# Editing a nanobody against a Thermotogae cofactor biosynthesis protein

A phenylalanine on an exposed strand marks this site, offering a binder both an aromatic ring and a backbone to pair with. It belongs to the target, a dinitrogenase iron-molybdenum cofactor biosynthesis domain-containing protein from Thermotogae.

Target sequence: MKIAVPVKEKSMNSIPDDRFARAKYFLIYDPETGNEEYIEPDNSVAHGAGPMAVNMLTKKGVDALIAFHLGGNAIQAIEAAGIAFYEAFVGTAKENIDAVLRKRK

Starting nanobody (VHH): QVQLVESGGGLVQAGGSLRLSCAASGRTPIITKMGWFRQAQGKEREFVATILWIDDKTYYTNSVKGRFTISRDDATNTVYLQMNSLKPEDTAIYYCAASPILMRSLPGSEEYFGYWGQGTQVTVSS

Backbone model:
């Protein structure tokens, strides 16, 4: 199960970015390998940034997204893609990821 | 596709108890929460209870707090609603619902439940 988190820094210790589609980076974490991948989202579009970000996450094989909030178009896109969405809590990306993984065993 | 099947409805006298079950089956979406809604004849469907898969945190509409308990069995992807001290105003069709979207700030919002059962009738006589 690959997990995506919008982050402000290229680190598991980063705080999640409070923006989803226009976040500085997406952390994509694979708990089976321990691999951390960091992606800069494409911010060149004026409209549809949320659905475009969701499409990129789908292409990366993301199963779950952790973020503080999503816009309505992003919510629709996440649901259509079959990606689980978890509302982030105040803490690091690692703390948020560990909470999701602990209950998804 | 997720399939939700409710059971346990029926007729009961006021003050009685019923336990509803809902099993989720089918192809694997990741489910982040499940819940119960109800619709009385002539009324809009209303939130009853929800449980979050991540931490088992539960939420209830005010009219059922202290009388209804939602719980789950992770091994069988089943959610339960224990309904005690039933009142005639609890009479409704009860729907099981599931969502891939966990919004802690909006735990009872119907908008975030993408999968619904067919409903089971609960009738509470005076």
């Amino acid at each position: 199960m690959k997990i995506a988190v919008p982050v402000k820094e290229k680190s598991m210790n980063s705080i999640p970015d409070d923006r989803f589609a226009r976040a500085k980076y997406f952390l994509i974490y694979d708990p089976e390998t321990g691999n951390e991948e960091y992606i800069e989202p494409d911010n060149s579009v004026a409209h549809g940034a949320g659905p475009m970000a969701v499409n990129m996450l789908t292409k990366k094989g993301v199963d779950a997204l952790i973020a503080f909030h999503l816009g309505g178009n992003a919510i629709q896109a996440i649901e259509a893609a079959g990606i689980a969405f978890y509302e982030a809590f105040v803490g690091t990306a690692k703390e948020n990821i560990d909470a999701v993984l602990r209950k998804r065993k | 596709q997720v399939q939700l099947v409710e059971s346990g409805g029926g007729l009961v006298q006021a003050g009685g108890s019923l336990r509803l079950s809902c099993a989720a089956s089918g192809r694997t979406p990741i489910i982040t929460k499940m819940g119960w809604f109800r619709q009385a004849q002539g009324k809009e469907r209303e939130f009853v209870a929800t449980i979050l898969w991540i931490d088992d945190k539960t939420y209830y509409t005010n009219s059922v707090k202290g009388r209804f308990t939602i719980s789950r069995d992770d091994a069988t992807n089943t959610v339960y609603l224990q309904m005690n001290s039933l009142k005639p105003e609890d009479t409704a069709i009860y729907y099981c619902a599931a969502s891939p979207i966990l919004m802690r700030s909006l735990p009872g919002s119907e908008e975030y439940f993408g999968y619904w059962g067919q409903g089971t009738q609960v009738t509470v006589s005076s």

All structures and shifts in binding here are computational predictions, not measured results. Numbering is sequential along each chain, and residues belong to the nanobody unless marked as the target's.

At the start, CDR3 runs along target Phe85, Tyr86 and Glu87. CDR2 meets the helix bearing target Ala99, Val100 and Lys103, while CDR1 lies near target Asp63 and Arg104. Each candidate is compared with the parent sequence, the best design so far.

## 1. Ile54Pro, Asp55Ala, Ser105Arg

This candidate ranks far lower and is dropped. In the parent sequence, CDR2's Ile54 rests against target Tyr86, Ala99, Val100 and Lys103, Asp55 grazes that lysine, and CDR3's Ser105 hydrogen-bonds to target Glu87. No reliable pose emerges for the candidate. Proline may disrupt the hydrophobic packing, but the edits cannot be separated.

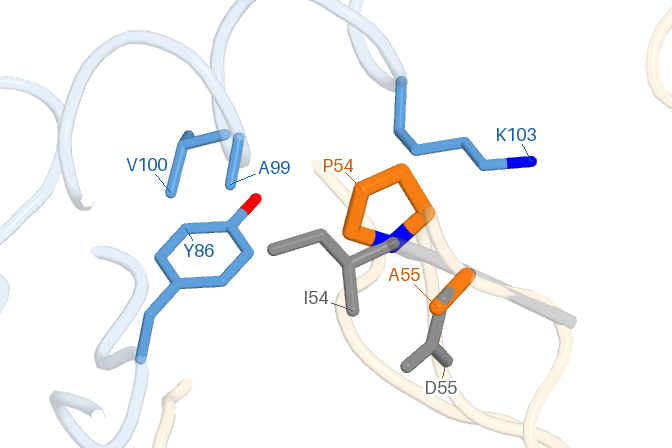
Ile54Pro and Asp55Ala are laid onto the earlier pose beside target Tyr86, Ala99, Val100 and Lys103, with old side chains gray, new ones orange and target residues blue. The close-ups each come from a single predicted structure, whose polar contacts are dashed; a bond that most other predictions lack is treated as absent in the text.

## 2. Pro29Asn, Trp53Leu, Pro100Leu

The calculation favors these edits, and all carry forward. In CDR3, Leu100 keeps proline's backbone hydrogen bond with target Phe85 and adds packing against target Gly82. Asn29 now brushes target Met1 and Arg104, while Leu53, like the tryptophan, stays peripheral. Arg27 gains a salt bridge to target Asp63 and a hydrogen bond to the target Gly82 backbone, though Ile30 loses some packing and Ser105 its backbone bond. The gains plausibly outweigh the losses, with no single edit earning the credit.

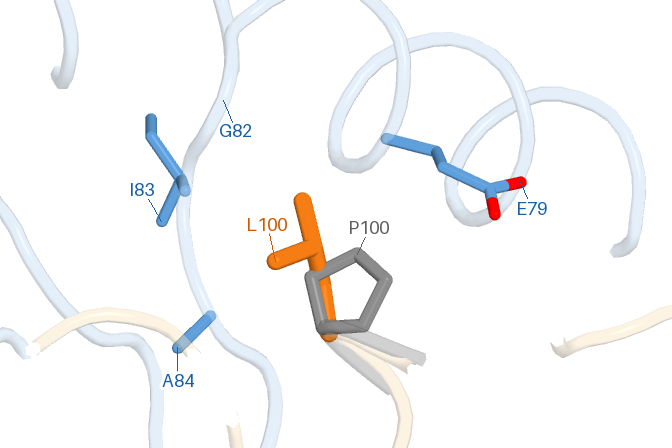
Pro100Leu is shown with target Glu79, Gly82, Ile83 and Ala84.

## 3. Gly114Lys

Gly114Lys ranks higher and joins the parent sequence. Glycine makes no lasting contact from this CDR3 position, whereas lysine hydrogen-bonds to the backbone of target Glu79. A long side chain ending in an amine suits a carbonyl out of glycine's reach, which likely explains the gain.

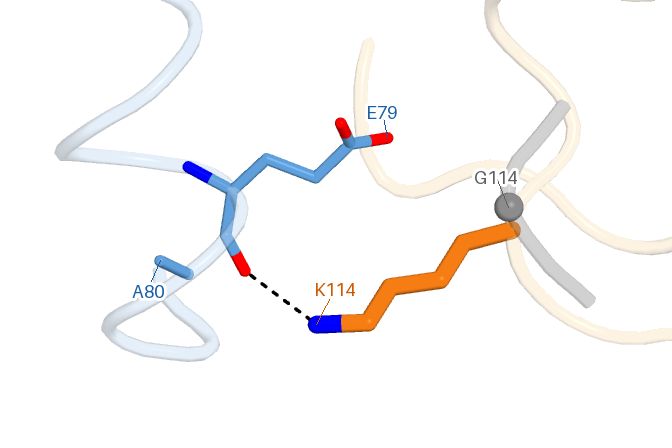
Gly114Lys appears beside target Glu79 and Ala80.

## 4. Ile30Thr, Ile31Leu, Asp55Asn

This set ranks lower and is not kept. Thr30 settles against target Asp63, replacing isoleucine's scattered light contacts, while positions 31 and 55 remain marginal. Elsewhere, Leu100 gains packing with target Glu79, and binder Arg104 a salt bridge with target Glu87. However, Thr28 loses its backbone bond to target Arg104, and Ile54 its packing against target Val100. These losses may matter more.

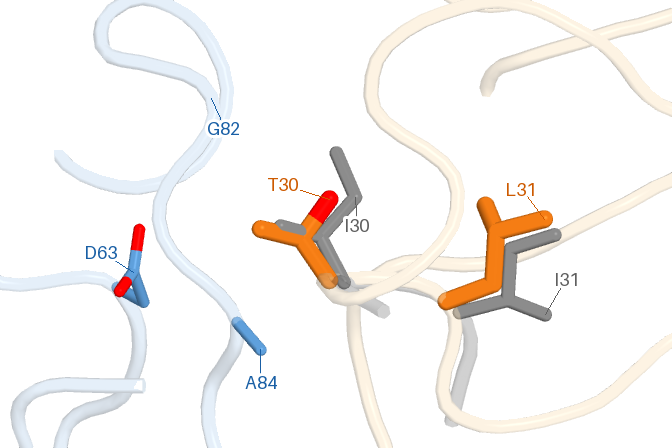
Ile30Thr and Ile31Leu are drawn with target Asp63, Gly82 and Ala84.

## 5. Asn29Arg, Arg104Pro, Ser105Asp

The ranking is essentially unchanged, so the parent sequence stays. Arg29 trades asparagine's backbone bond to target Arg104 for packing and a salt bridge with target Asp63. Pro104 lies against target Glu87, which arginine only skims, and position 105 remains uninvolved. Ile30 gains packing while Thr28 loses its backbone bond, so the exchanges may simply cancel.

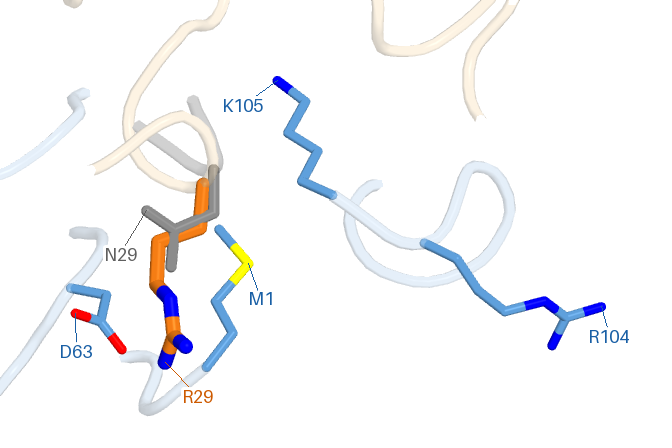
Asn29Arg is shown near target Met1, Asp63, Arg104 and Lys105.

## 6. Asn29Asp, Ile30Thr, Leu102Arg

The calculation strongly disfavors this candidate. In the parent sequence, Leu102 pairs its backbone with target Phe85 and Glu87 and leans on target Tyr86, Asn29 bonds to target Arg104, and Ile30 makes light contacts. The candidate cannot be placed with confidence. Arginine may upset the strand pairing, or Asp29 may be repelled by target Asp63.

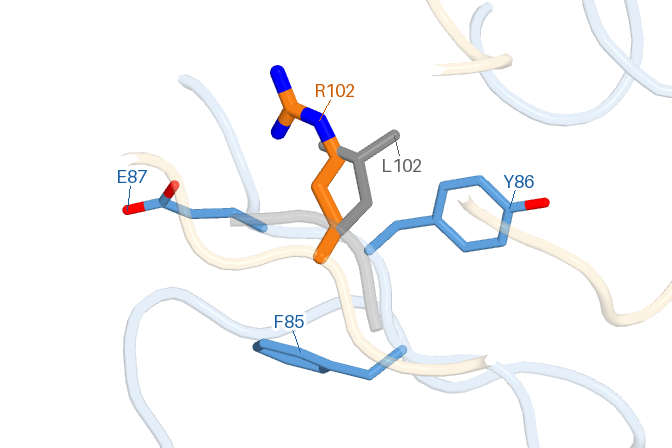
Leu102Arg appears with target Phe85, Tyr86 and Glu87.

## 7. Arg104Tyr, Ser105Arg, Ser109Lys

These CDR3 edits rank higher and carry forward together. Tyr104 packs against target Glu87 and bonds to it through its own backbone, where arginine has only a glancing contact. Positions 105 and 109 make no steady contact before or after. Tyrosine is thus a plausible contributor, although it is not tested alone.

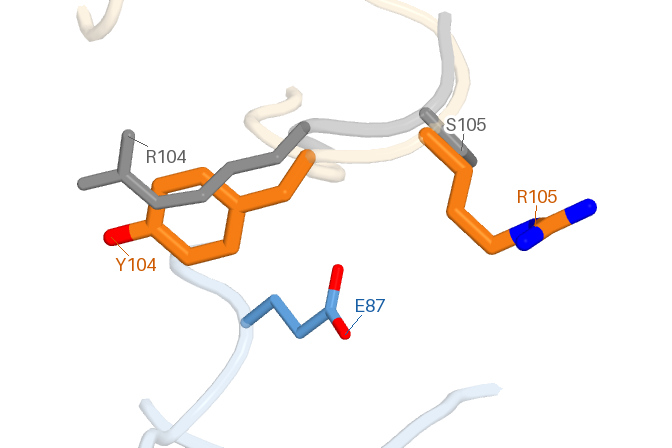
Arg104Tyr and Ser105Arg are drawn with target Glu87.

## 8. Glu110Gln

Glu110Gln ranks about level with the parent sequence and is not adopted. Neither residue engages the target from this CDR3 position, consistent with its charge mattering little.

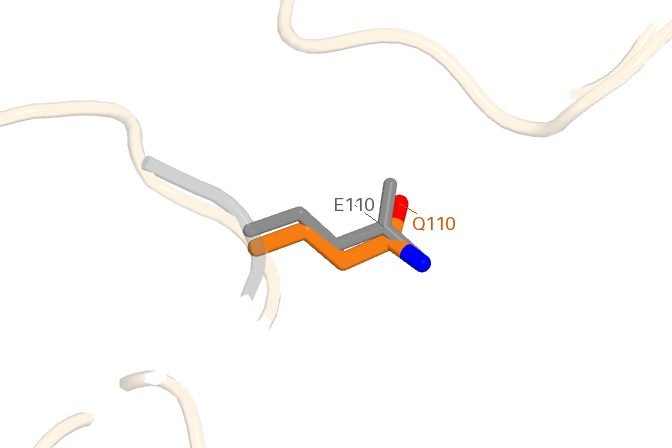
Glu110Gln is shown with no target residue near enough to draw.

## 9. Leu100Tyr

With this one edit, the design ranks far lower. Leucine fits against target Gly82 while its backbone pairs with target Phe85, but tyrosine yields no dependable pose. The rigid ring may fit poorly so close to the paired strands.

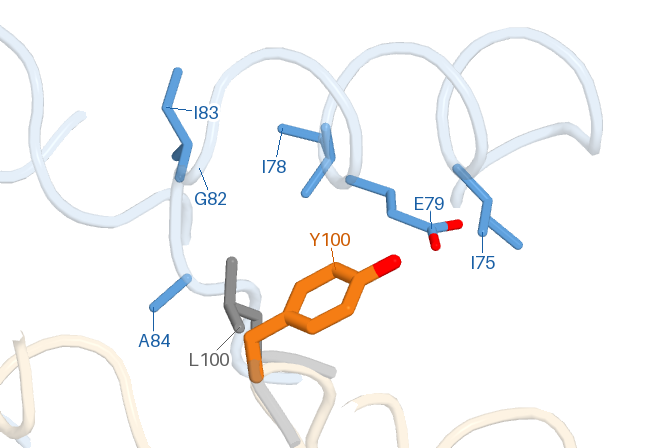
Leu100Tyr appears among target Ile75, Ile78, Glu79, Gly82, Ile83 and Ala84.

## 10. Arg27His, Asn29Phe, Ile54Trp

This combination is strongly disfavored. Its pose is uncertain, so only the old contacts offer clues. Shorter, mostly neutral histidine is unlikely to preserve Arg27's salt bridge to target Asp63, and tryptophan may crowd Ile54's patch of target Tyr86, Ala99 and Val100. Asn29 has only faint contacts to lose in this parent sequence.

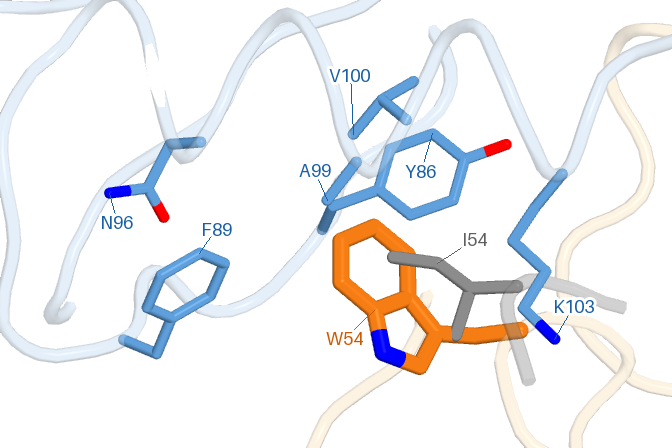
Ile54Trp is shown with target Tyr86, Phe89, Asn96, Ala99, Val100 and Lys103.

## 11. Thr28Ser, Leu100Thr, Tyr104Ile

The candidate ranks far below the parent sequence. Thr100 and Ile104 keep their backbone bonds but lose packing against target Gly82 and Glu87, respectively. Ser28 merely brushes target Arg104, giving up threonine's backbone bond. The blame cannot be divided, but CDR3 seems to need side-chain packing as well as hydrogen bonds.

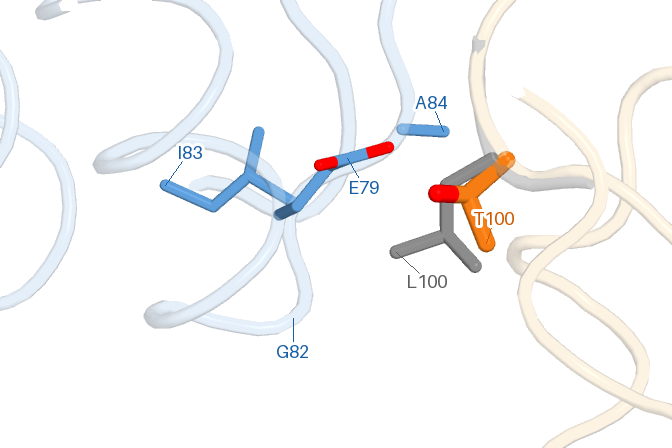
Leu100Thr is drawn beside target Glu79, Gly82, Ile83 and Ala84.

## 12. Ile31Val, Leu100Glu, Met103Ile

Together these edits rank far lower. Glu100 keeps the strand pairing and adds a hydrogen bond to the target Ile83 backbone, but loses leucine's packing against target Gly82. Ile103 retains methionine's contact with target Phe85 but not with target Ile75, and position 31 stays marginal. The new bond probably cannot repay the lost packing and the cost of an acid near target Glu79.

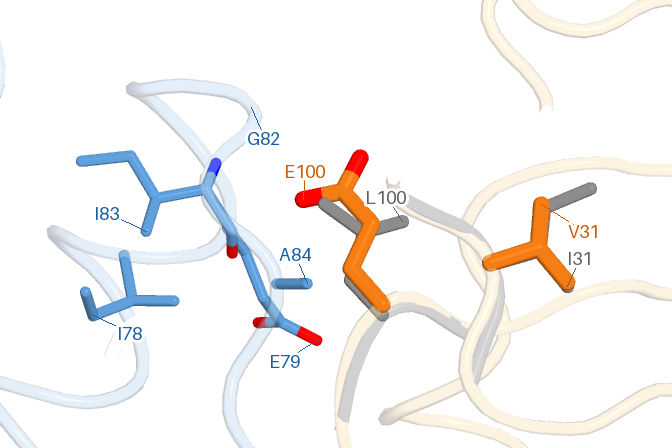
Leu100Glu and Ile31Val appear with target Ile78, Glu79, Gly82, Ile83 and Ala84.

## 13. Asn29Phe, Leu53Trp, Asp56Gly

The calculation disfavors this set. Phe29 turns light contacts into packing against target Asp63 and a backbone bond to target Arg104, while position 53 remains peripheral. Gly56 removes CDR2's salt bridge to target Lys103 and may loosen the loop, which could outweigh those gains.

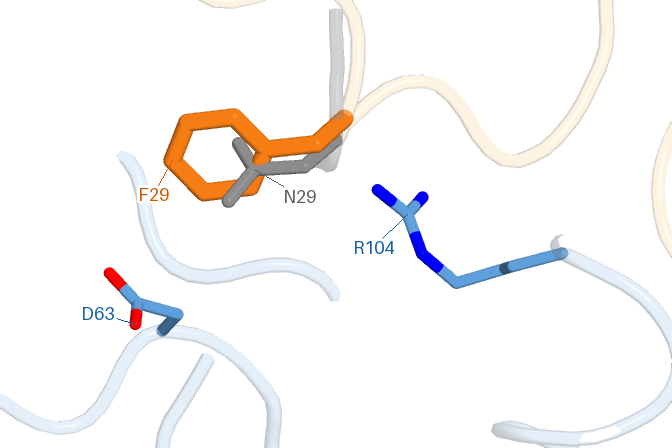
Asn29Phe is shown with target Asp63 and Arg104.

## 14. Ile54Glu, Leu100Met, Lys114Tyr

This candidate ranks far lower. No trustworthy pose is found, and each edit alters an established contact. Glutamate brings charge to Ile54's hydrophobic patch, methionine replaces the branched leucine at target Gly82, and tyrosine removes the amine that bonds to target Glu79. Any of these could contribute.

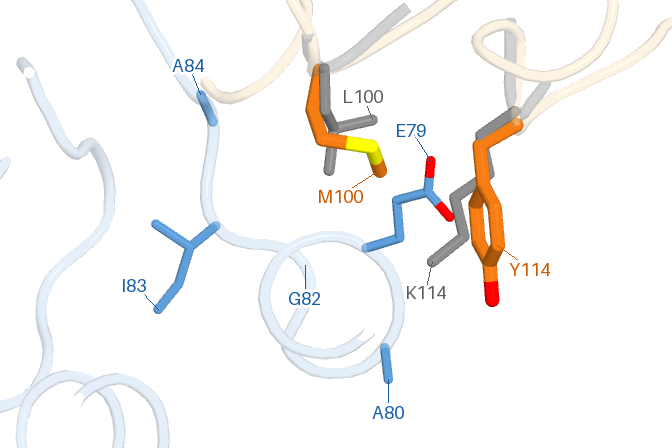
Leu100Met and Lys114Tyr are drawn with target Glu79, Ala80, Gly82, Ile83 and Ala84.

## 15. Pro107Ile

Pro107Ile is favored by the calculation and is kept. Neither residue makes a steady target contact, so the contacts do not explain the gain. Removing proline may change how CDR3 settles.

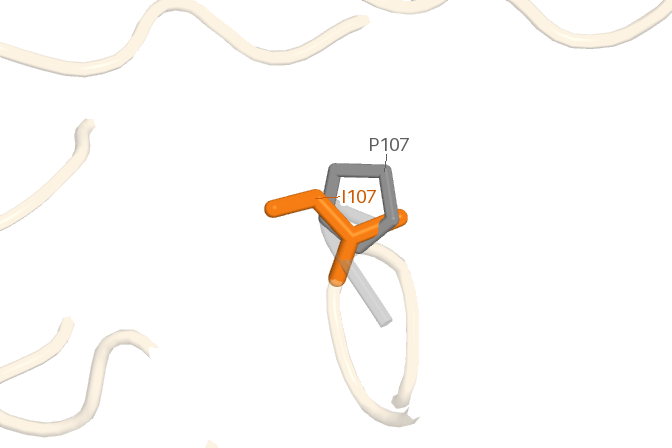
Pro107Ile appears with no target residue within drawing range.

## 16. Tyr104Pro

Tyr104Pro ranks lower, leaving the parent sequence in place. Proline still rests against target Glu87, but tyrosine's backbone hydrogen bond disappears, as expected for a residue with no amide hydrogen. That likely cause also fits the level result of candidate 5, where proline replaces an arginine already lacking the bond.

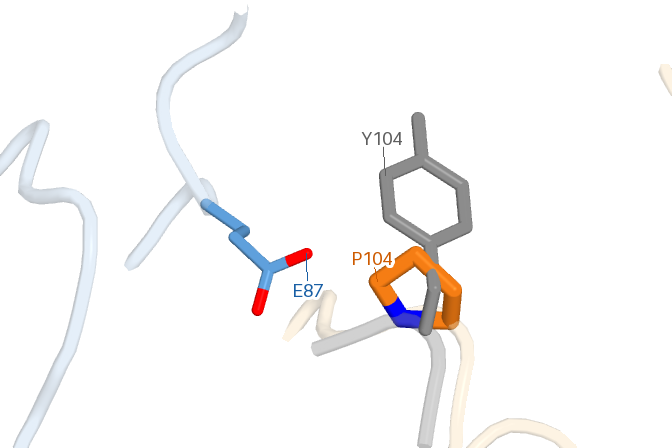
Tyr104Pro is shown beside target Glu87.

## The resulting design

The best design overall is candidate 15: QVQLVESGGGLVQAGGSLRLSCAASGRTNIITKMGWFRQAQGKEREFVATILLIDDKTYYTNSVKGRFTISRDDATNTVYLQMNSLKPEDTAIYYCAASLILMYRLIGKEEYFKYWGQGTQVTVSS

It carries Pro29Asn, Trp53Leu, Pro100Leu, Arg104Tyr, Ser105Arg, Pro107Ile, Ser109Lys and Gly114Lys. It ranks far higher than the start, and its interface is predicted with confidence.

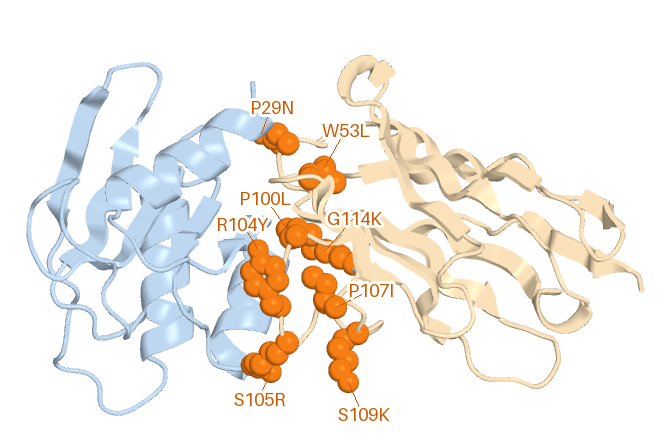
The final complex shows the target in pale blue and the binder in pale orange, with side chains that differ from the start as orange spheres.

## What this target wants from a binder

The predictions favor a CDR3 that hydrogen-bonds to target Phe85 and Glu87 through the backbones of positions 100, 102 and 104, with close packing around those bonds. Leucine is the preferred residue tried at 100, and tyrosine at 104. Hydrophobic Ile101, Leu102, Met103 and Tyr112 together cover target Ile75, Phe85 and Tyr86. Lysine at 114, reaching the target Glu79 backbone, helps as a single edit, as does isoleucine at 107 for reasons that remain unclear.

On the flanks, the favored models keep aliphatic Ile54 on the target's hydrophobic patch and Thr32 against target Tyr86. They also match charges, Arg27 with target Asp63 and Asp56 with target Lys103, while the backbones of positions 29 and 31 bond to target Arg104.

The clearest things to avoid are tyrosine at 100 and proline in place of Tyr104. Combined edits also argue, less directly, against threonine, glutamate or methionine at 100, arginine at 102, proline, tryptophan or glutamate at 54, and removing either flanking salt bridge.